Client: The target is a bacterial phosphoribosyl-AMP cyclohydrolase.

Target sequence: MGSRNITEKDVTDAQEKWANGVINIGKQFLEKNDYVSYAELFLDELYAFNFEDVLFKPTLASEKQFRLDKISALSYFVGKNTNYNEDKGFALNCWTNIRFENIGIKIYGDIAITMGNYFMIKDDQELKVEYSFVYKKDNQGNLRIILHDSHLPYTPASL

Starting minibinder: MSSFEEALASLARDFGEMGSYAEAFRSERFKEKAEEDPIYKALYDLLQSPEGRLDFYAALSDLGIRSMADLEAYVKRQQ

Predicted starting complex, target first:
Amino acid sequence: MGSRNITEKDVTDAQEKWANGVINIGKQFLEKNDYVSYAELFLDELYAFNFEDVLFKPTLASEKQFRLDKISALSYFVGKNTNYNEDKGFALNCWTNIRFENIGIKIYGDIAITMGNYFMIKDDQELKVEYSFVYKKDNQGNLRIILHDSHLPYTPASL
Amino acid sequence: MSSFEEALASLARDFGEMGSYAEAFRSERFKEKAEEDPIYKALYDLLQSPEGRLDFYAALSDLGIRSMADLEAYVKRQQ
């Protein structure tokens, strides 16, 4: 069972799981299935919330910008928590495709640091996001997000 | 003690050692408790819909409970 070093493929595979997870939460919502349970499992499996606080700054949160626990992170993805009224449910936009373009991946033992863009796609519309992930390998060898920092691109004309 | 506070105390007592609420609520033990205990039955029924689960989590947020560990600490403070 030895833990092998993280590879760049391990990182891109984990990013694809994240992308598919977000898309599938939206599909569960549209199909009137239990999208909340799916989102809980998504967080349980892809983030480290069950083991530690996660440094999470989601893209579309402005009032309570930092979501360091699972309940506040869940609210960001699926909404409907009166303690986080700004949340409309990021995954409930029902994105149909999510694509990563990594500018860099740095690997240090059981830690991987990635930075780049991801693009959320729906109905020929595209939301460009600037992101960083830090992954940490858990005791079973799975990559878990311990930092997710994300932003909309700077818009010079708006300042 | 309100029935919600009784539910929290019961959860902490019986499931406080589990890693997450999702793990607890999916367990066969939770279903078995709902068959035998009206407090667990009420909680089980609430949690069967996405809306009910979100209402439950919002109620936990109101109390500053964000994890199973917070739940255990909350219940201990009430003793």

Consultant: Every structure and binding outcome here is a prediction from a modeled interface, not a measurement.

Client: What does the binder mutation R66K do in the first trial?

Consultant: Predicted affinity is about the same. Arginine and lysine in this loop both rest against target D69, so either long, positive side chain seems to suit that acidic neighbor. Elsewhere, binder R26 gains a salt bridge to target D44, with no net benefit. The starting design remains the parent sequence, the one each new mutation is made on.

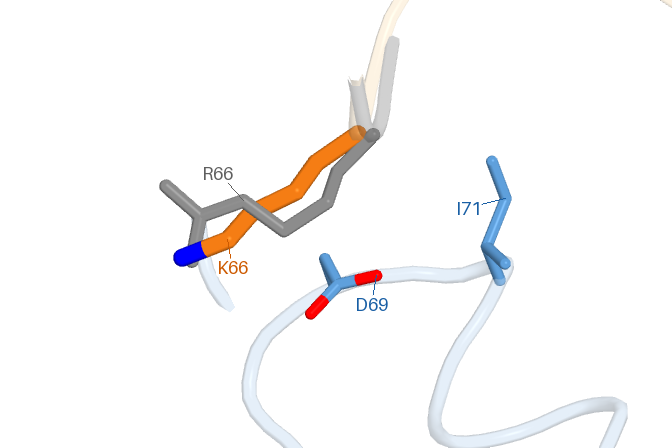
R66K near target D69 and I71, with the old side chain in gray, the new one in orange and target residues in blue. In every panel, a dashed line is a polar contact in that particular model; some don't hold up in repeat predictions, and the text doesn't count them.

Client: What about I65K, next door?

Consultant: It is predicted to weaken binding sharply. The binder's loop isoleucine only grazes target I71, yet with lysine no reliable complex emerges. So light a contact does not explain the loss; perhaps the isoleucine supports the binder's own fold.

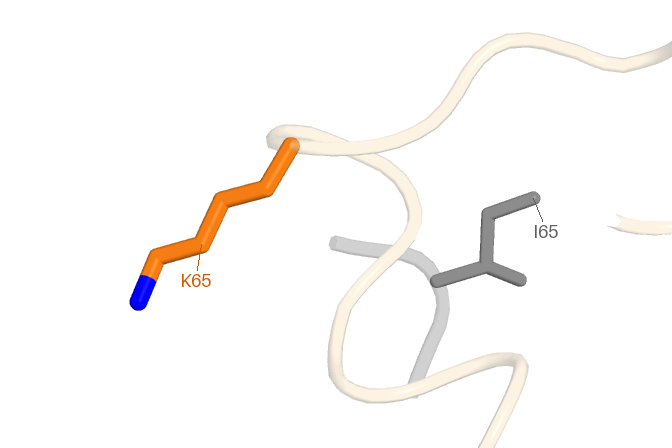
I65K overlaid on the parent's pose, with no target residue close enough to draw.

Client: How does Y57K fare?

Consultant: Predicted affinity is far lower. Y57, in binder helix 5, hydrogen-bonds to target E40 and lies against E40, I71 and L74. The lysine variant cannot be placed with confidence. Lysine could in principle pair with the glutamate, but it probably cannot replace a broad ring on those hydrophobic residues.

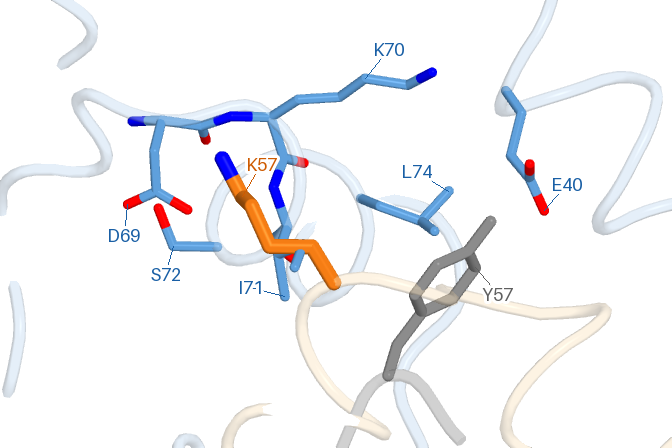
Y57K on the parent's pose, near target E40, I71 and L74.

Client: And R53S, one turn earlier in that helix?

Consultant: This mutation is predicted to weaken binding greatly. Binder R53 forms salt bridges with target D34 and E40, while the serine variant has no dependable binding position. Serine is short and neutral, so it likely leaves both acids without a partner.

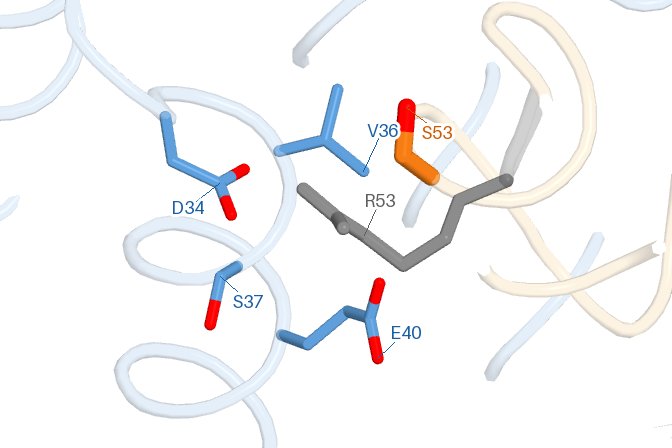
R53S on the parent's pose, with target D34, V36, S37 and E40.

Client: What happens with A22S?

Consultant: Predicted affinity is higher. Alanine in binder helix 2 simply touches target E40, whereas serine hydrogen-bonds to target D44 and K70. A hydroxyl can both donate and accept hydrogen bonds, which plausibly suits a spot between an acid and a base. A22S joins the parent sequence.

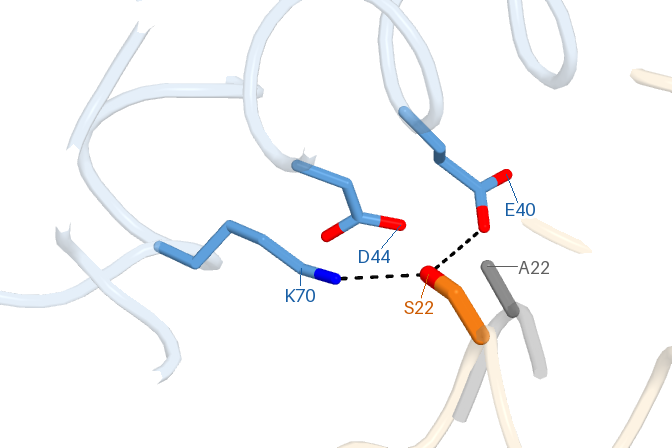
A22S beside target E40, D44 and K70.

Client: What does A58E do on that background?

Consultant: It is predicted to strengthen binding. The alanine in binder helix 5 contacts target N81 and has a backbone hydrogen bond to N83. Glutamate lies against target N81 and T82 and hydrogen-bonds to both the side chain and backbone of T82. Its reach and two acceptor oxygens appear to fit this polar loop. The parent sequence now carries A22S+A58E.

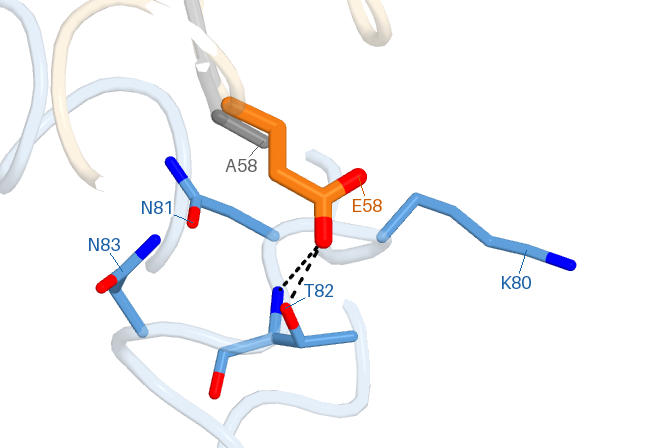
A58E with target K80, N81, T82 and N83.

Client: How about S61V?

Consultant: Predicted affinity is much lower. Binder S61, also in helix 5, hydrogen-bonds to target N81 and touches N83; with valine, the complex becomes uncertain. Valine lacks the hydroxyl, adds branched bulk and is less suited to helices, any of which could contribute.

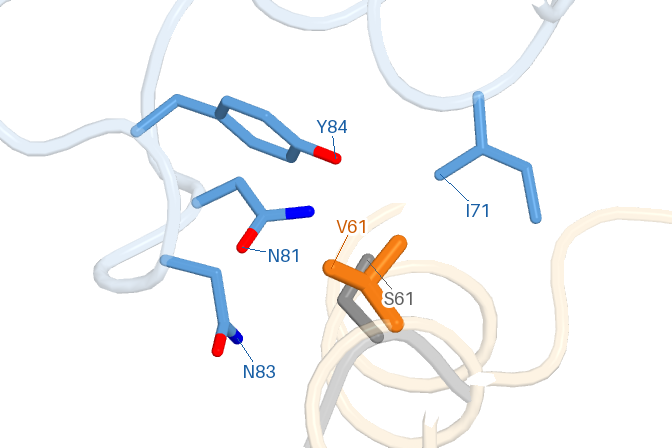
S61V on the parent's pose, among target I71, N81, N83 and Y84.

Client: What does R53S do in the current parent sequence?

Consultant: Again, it is predicted to weaken binding severely. Here the arginine bridges to target D34 and E40 and also lies along V36 and S37. Serine yields no trustworthy arrangement, so the gains at binder positions 22 and 58 apparently cannot cover for it.

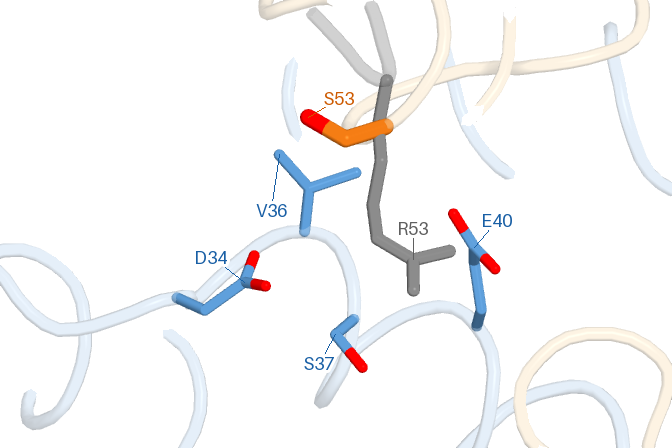
R53S overlaid on the parent's pose, beside target D34, V36, S37 and E40.

Client: And Y21F?

Consultant: Predicted affinity is higher with phenylalanine. The tyrosine in binder helix 2 only brushes target I71, while phenylalanine settles against it. Removing the hydroxyl probably lets the ring sit more comfortably on this hydrophobic side chain. The parent sequence becomes A22S+A58E+Y21F.

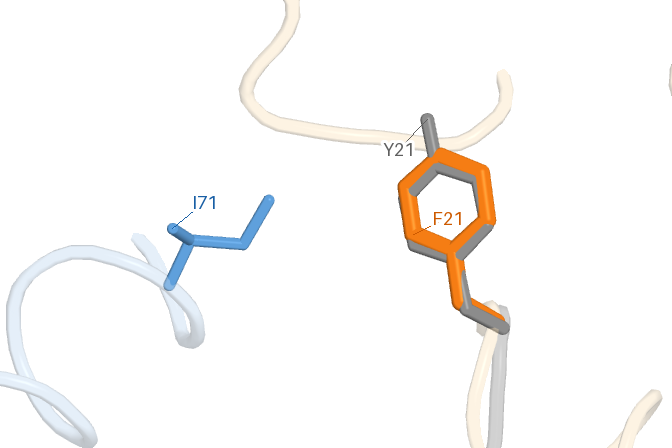
Y21F next to target I71.

Client: How does Y57K behave with those mutations in place?

Consultant: It is still predicted to weaken binding drastically. The tyrosine holds the same contacts with target E40, I71 and L74, and lysine again leaves the binder without a clear placement. Binder F21 also touches target I71, but evidently is no substitute.

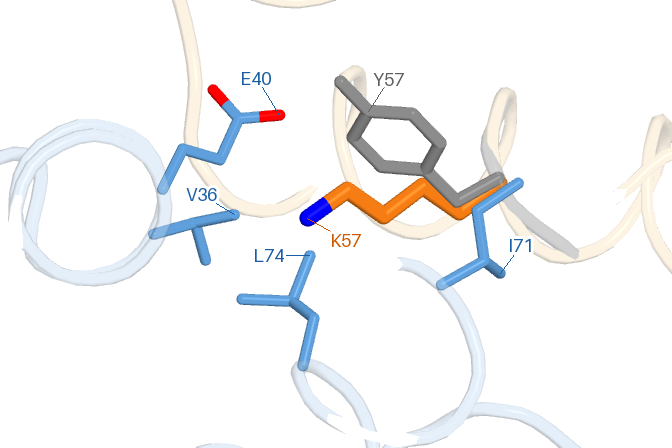
Y57K on the parent's pose, with target V36, E40, I71 and L74.

Client: What about R53K?

Consultant: Predicted affinity is far lower. In this parent sequence, R53 forms a salt bridge with target E40 and rests on V36, S37 and E40. Lysine keeps the charge but gives no reliable complex. That suggests the site needs arginine's longer reach or its flat guanidinium group, which can make several hydrogen bonds at once.

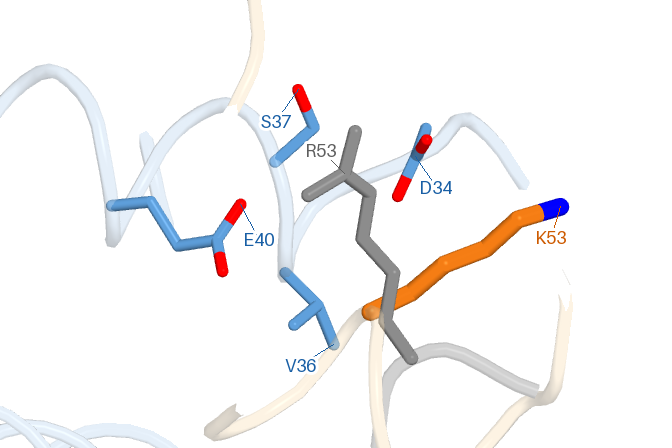
R53K on the parent's pose, near target D34, V36, S37 and E40.

Client: What comes of F21V?

Consultant: The mutation is predicted to weaken binding by a wide margin. Phenylalanine leans on target I71, whereas valine makes no lasting target contact and is presumably too short. Elsewhere, binder S20 loses its hydrogen bond to target K70, and binder P50 and R53 lose contact with target Y35 and V36, respectively. Binder E58 gains a backbone hydrogen bond to target N83, which does not compensate.

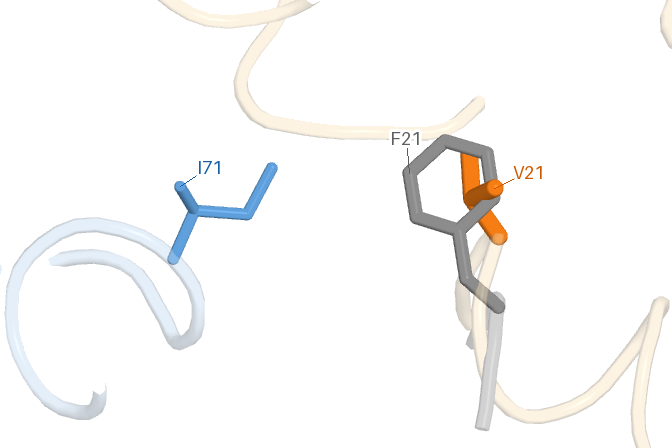
F21V beside target I71.

Client: And A24L?

Consultant: Predicted affinity is lower. Neither residue at this position in binder helix 2 touches the target consistently, so direct contacts do not explain it. Binder S20 loses its hydrogen bond to target K70, which may reflect a small shift caused by the bulkier leucine.

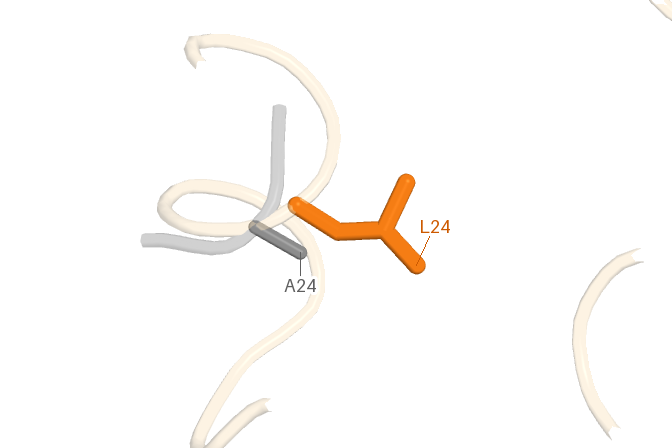
A24L, with no target residue near enough to draw.

Client: What does L54P do?

Consultant: It is predicted to weaken binding greatly. Binder L54 nestles against target V36 and K80, and the proline variant has no convincing fit. Proline removes that packing side chain and lacks a backbone amide hydrogen, so it may also distort helix 5.

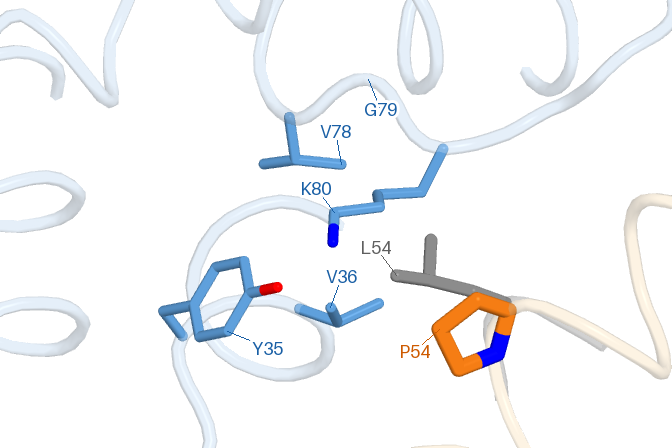
L54P on the parent's pose, with target Y35, V36, V78, G79 and K80.

Client: How does P50S turn out?

Consultant: Predicted affinity is much lower. P50, earlier in binder helix 5, sits against target D34, Y35 and V36. With serine, the binder's position is unresolved. A small polar side chain may offer too little surface to cover this patch.

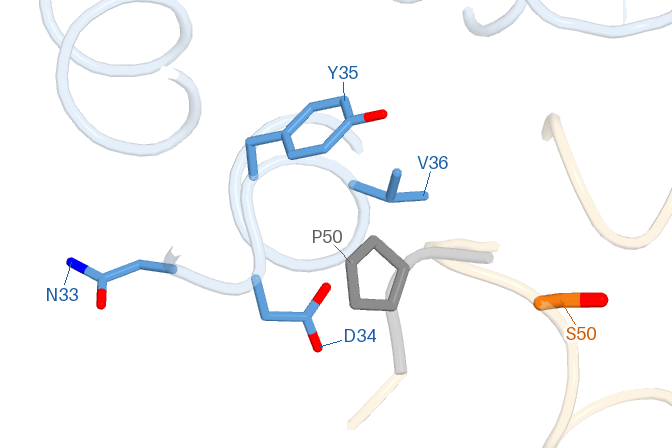
P50S on the parent's pose, near target N33, D34, Y35 and V36.

Client: What about Y57N?

Consultant: Asparagine is predicted to weaken binding sharply. No dependable complex remains in place of the tyrosine's contacts with target E40, I71 and L74. Asparagine can hydrogen-bond, but is probably too short and polar to span them. Together with Y57K, this points to a need for the large ring, though neither mutation isolates the hydroxyl's role.

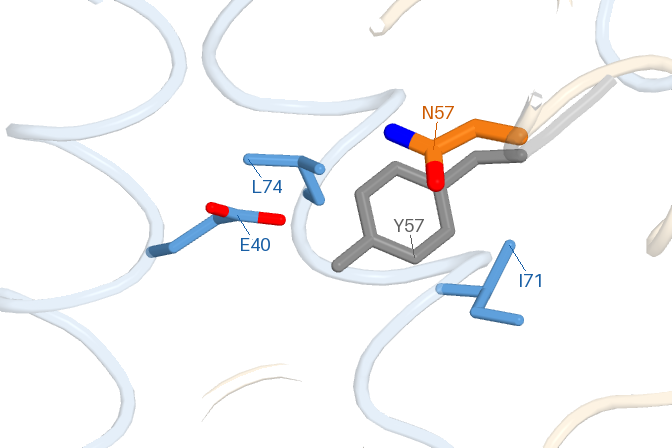
Y57N on the parent's pose, beside target E40, I71 and L74.

Client: And P50K?

Consultant: Predicted affinity is essentially unchanged. Lysine covers target D34, Y35 and V36 as proline does, perhaps because its methylene chain supplies the surface serine lacks. Binder S20 gains packing against target N50 but loses its hydrogen bond to K70, while binder F21 and S22 lose packing against target I71 and E40, respectively. The parent sequence keeps proline.

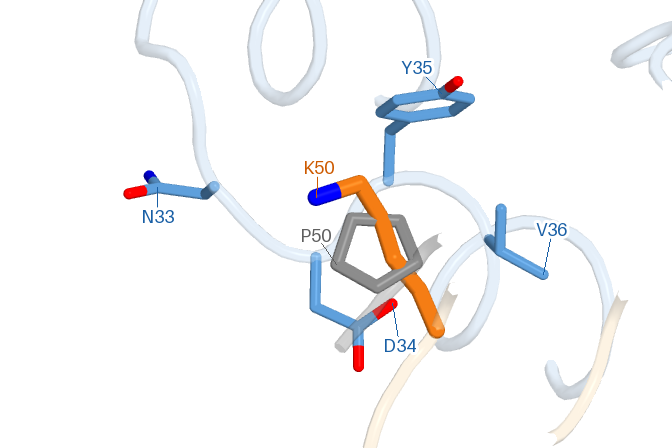
P50K with target N33, D34, Y35 and V36.

Client: What happens with S22D?

Consultant: Predicted affinity is far lower. Binder S22 touches target E40 and hydrogen-bonds to D44 and K70, while the aspartate variant cannot be placed reliably. Since alanine is tolerated here, lost hydrogen bonds are unlikely to be the whole cause. Repulsion from the two target acids probably outweighs any attraction to the lysine.

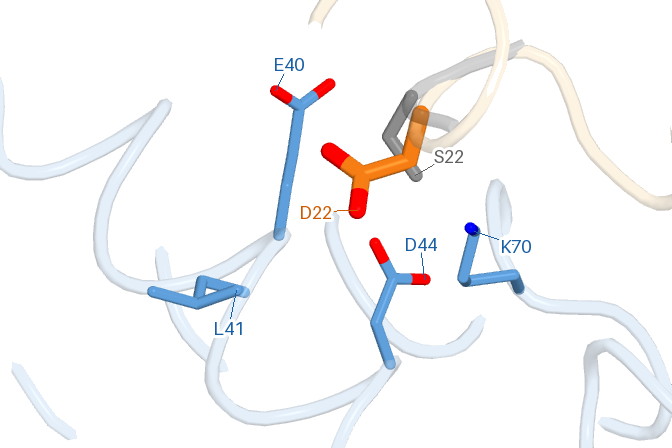
S22D on the parent's pose, among target E40, L41, D44 and K70.

Client: How does R26Y fare?

Consultant: It is predicted to weaken binding severely. R26, in binder helix 2, forms a salt bridge with target D44, and tyrosine leaves no well-defined complex. The starting design docks without that bridge, so the ring's bulk may matter as well as the lost charge.

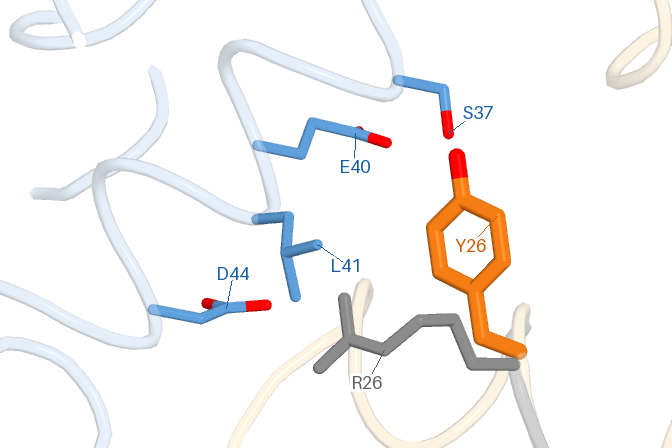
R26Y on the parent's pose, with target S37, E40, L41 and D44.

Client: Which design is best overall?

Consultant: The one carrying Y21F+A22S+A58E, whose predicted affinity is far higher than the starting design's and whose interface is modeled with confidence.

Final sequence: MSSFEEALASLARDFGEMGSFSEAFRSERFKEKAEEDPIYKALYDLLQSPEGRLDFYEALSDLGIRSMADLEAYVKRQQ

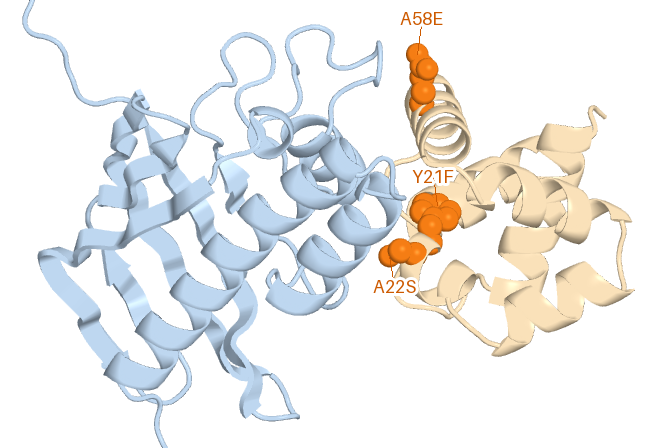
The whole final complex, with the target in pale blue, the binder in pale orange and side chains that differ from the start as orange spheres.

Client: So what does this target want from a binder?

Consultant: The predictions favor a helix 5 that presents R53 and Y57 to target E40, with the tyrosine ring also covering target I71 and L74. Binder L54 supplies packing against target V36 and K80, and position 50 takes proline or lysine against target D34, Y35 and V36. The target's polar loop from N81 to N83 is best matched by hydrogen-bonding groups, notably binder E58 and S61. Binder D62 also bonds to that loop and L60 touches target I71, though neither is tested by mutation.

On binder helix 2, the predictions favor phenylalanine at 21 to reach target I71, a small neutral hydroxyl at 22 between target D44 and K70, and arginine at 26 facing D44. In the binder's loop, they favor keeping I65, while 66 accepts arginine or lysine.

They disfavor an acid at binder position 22, serine at 50, valine at 21 or 61, leucine at 24, tyrosine at 26 and proline at 54. They also disfavor every replacement tried for R53 or Y57, even lysine for arginine, which suggests that shape and reach matter here alongside charge.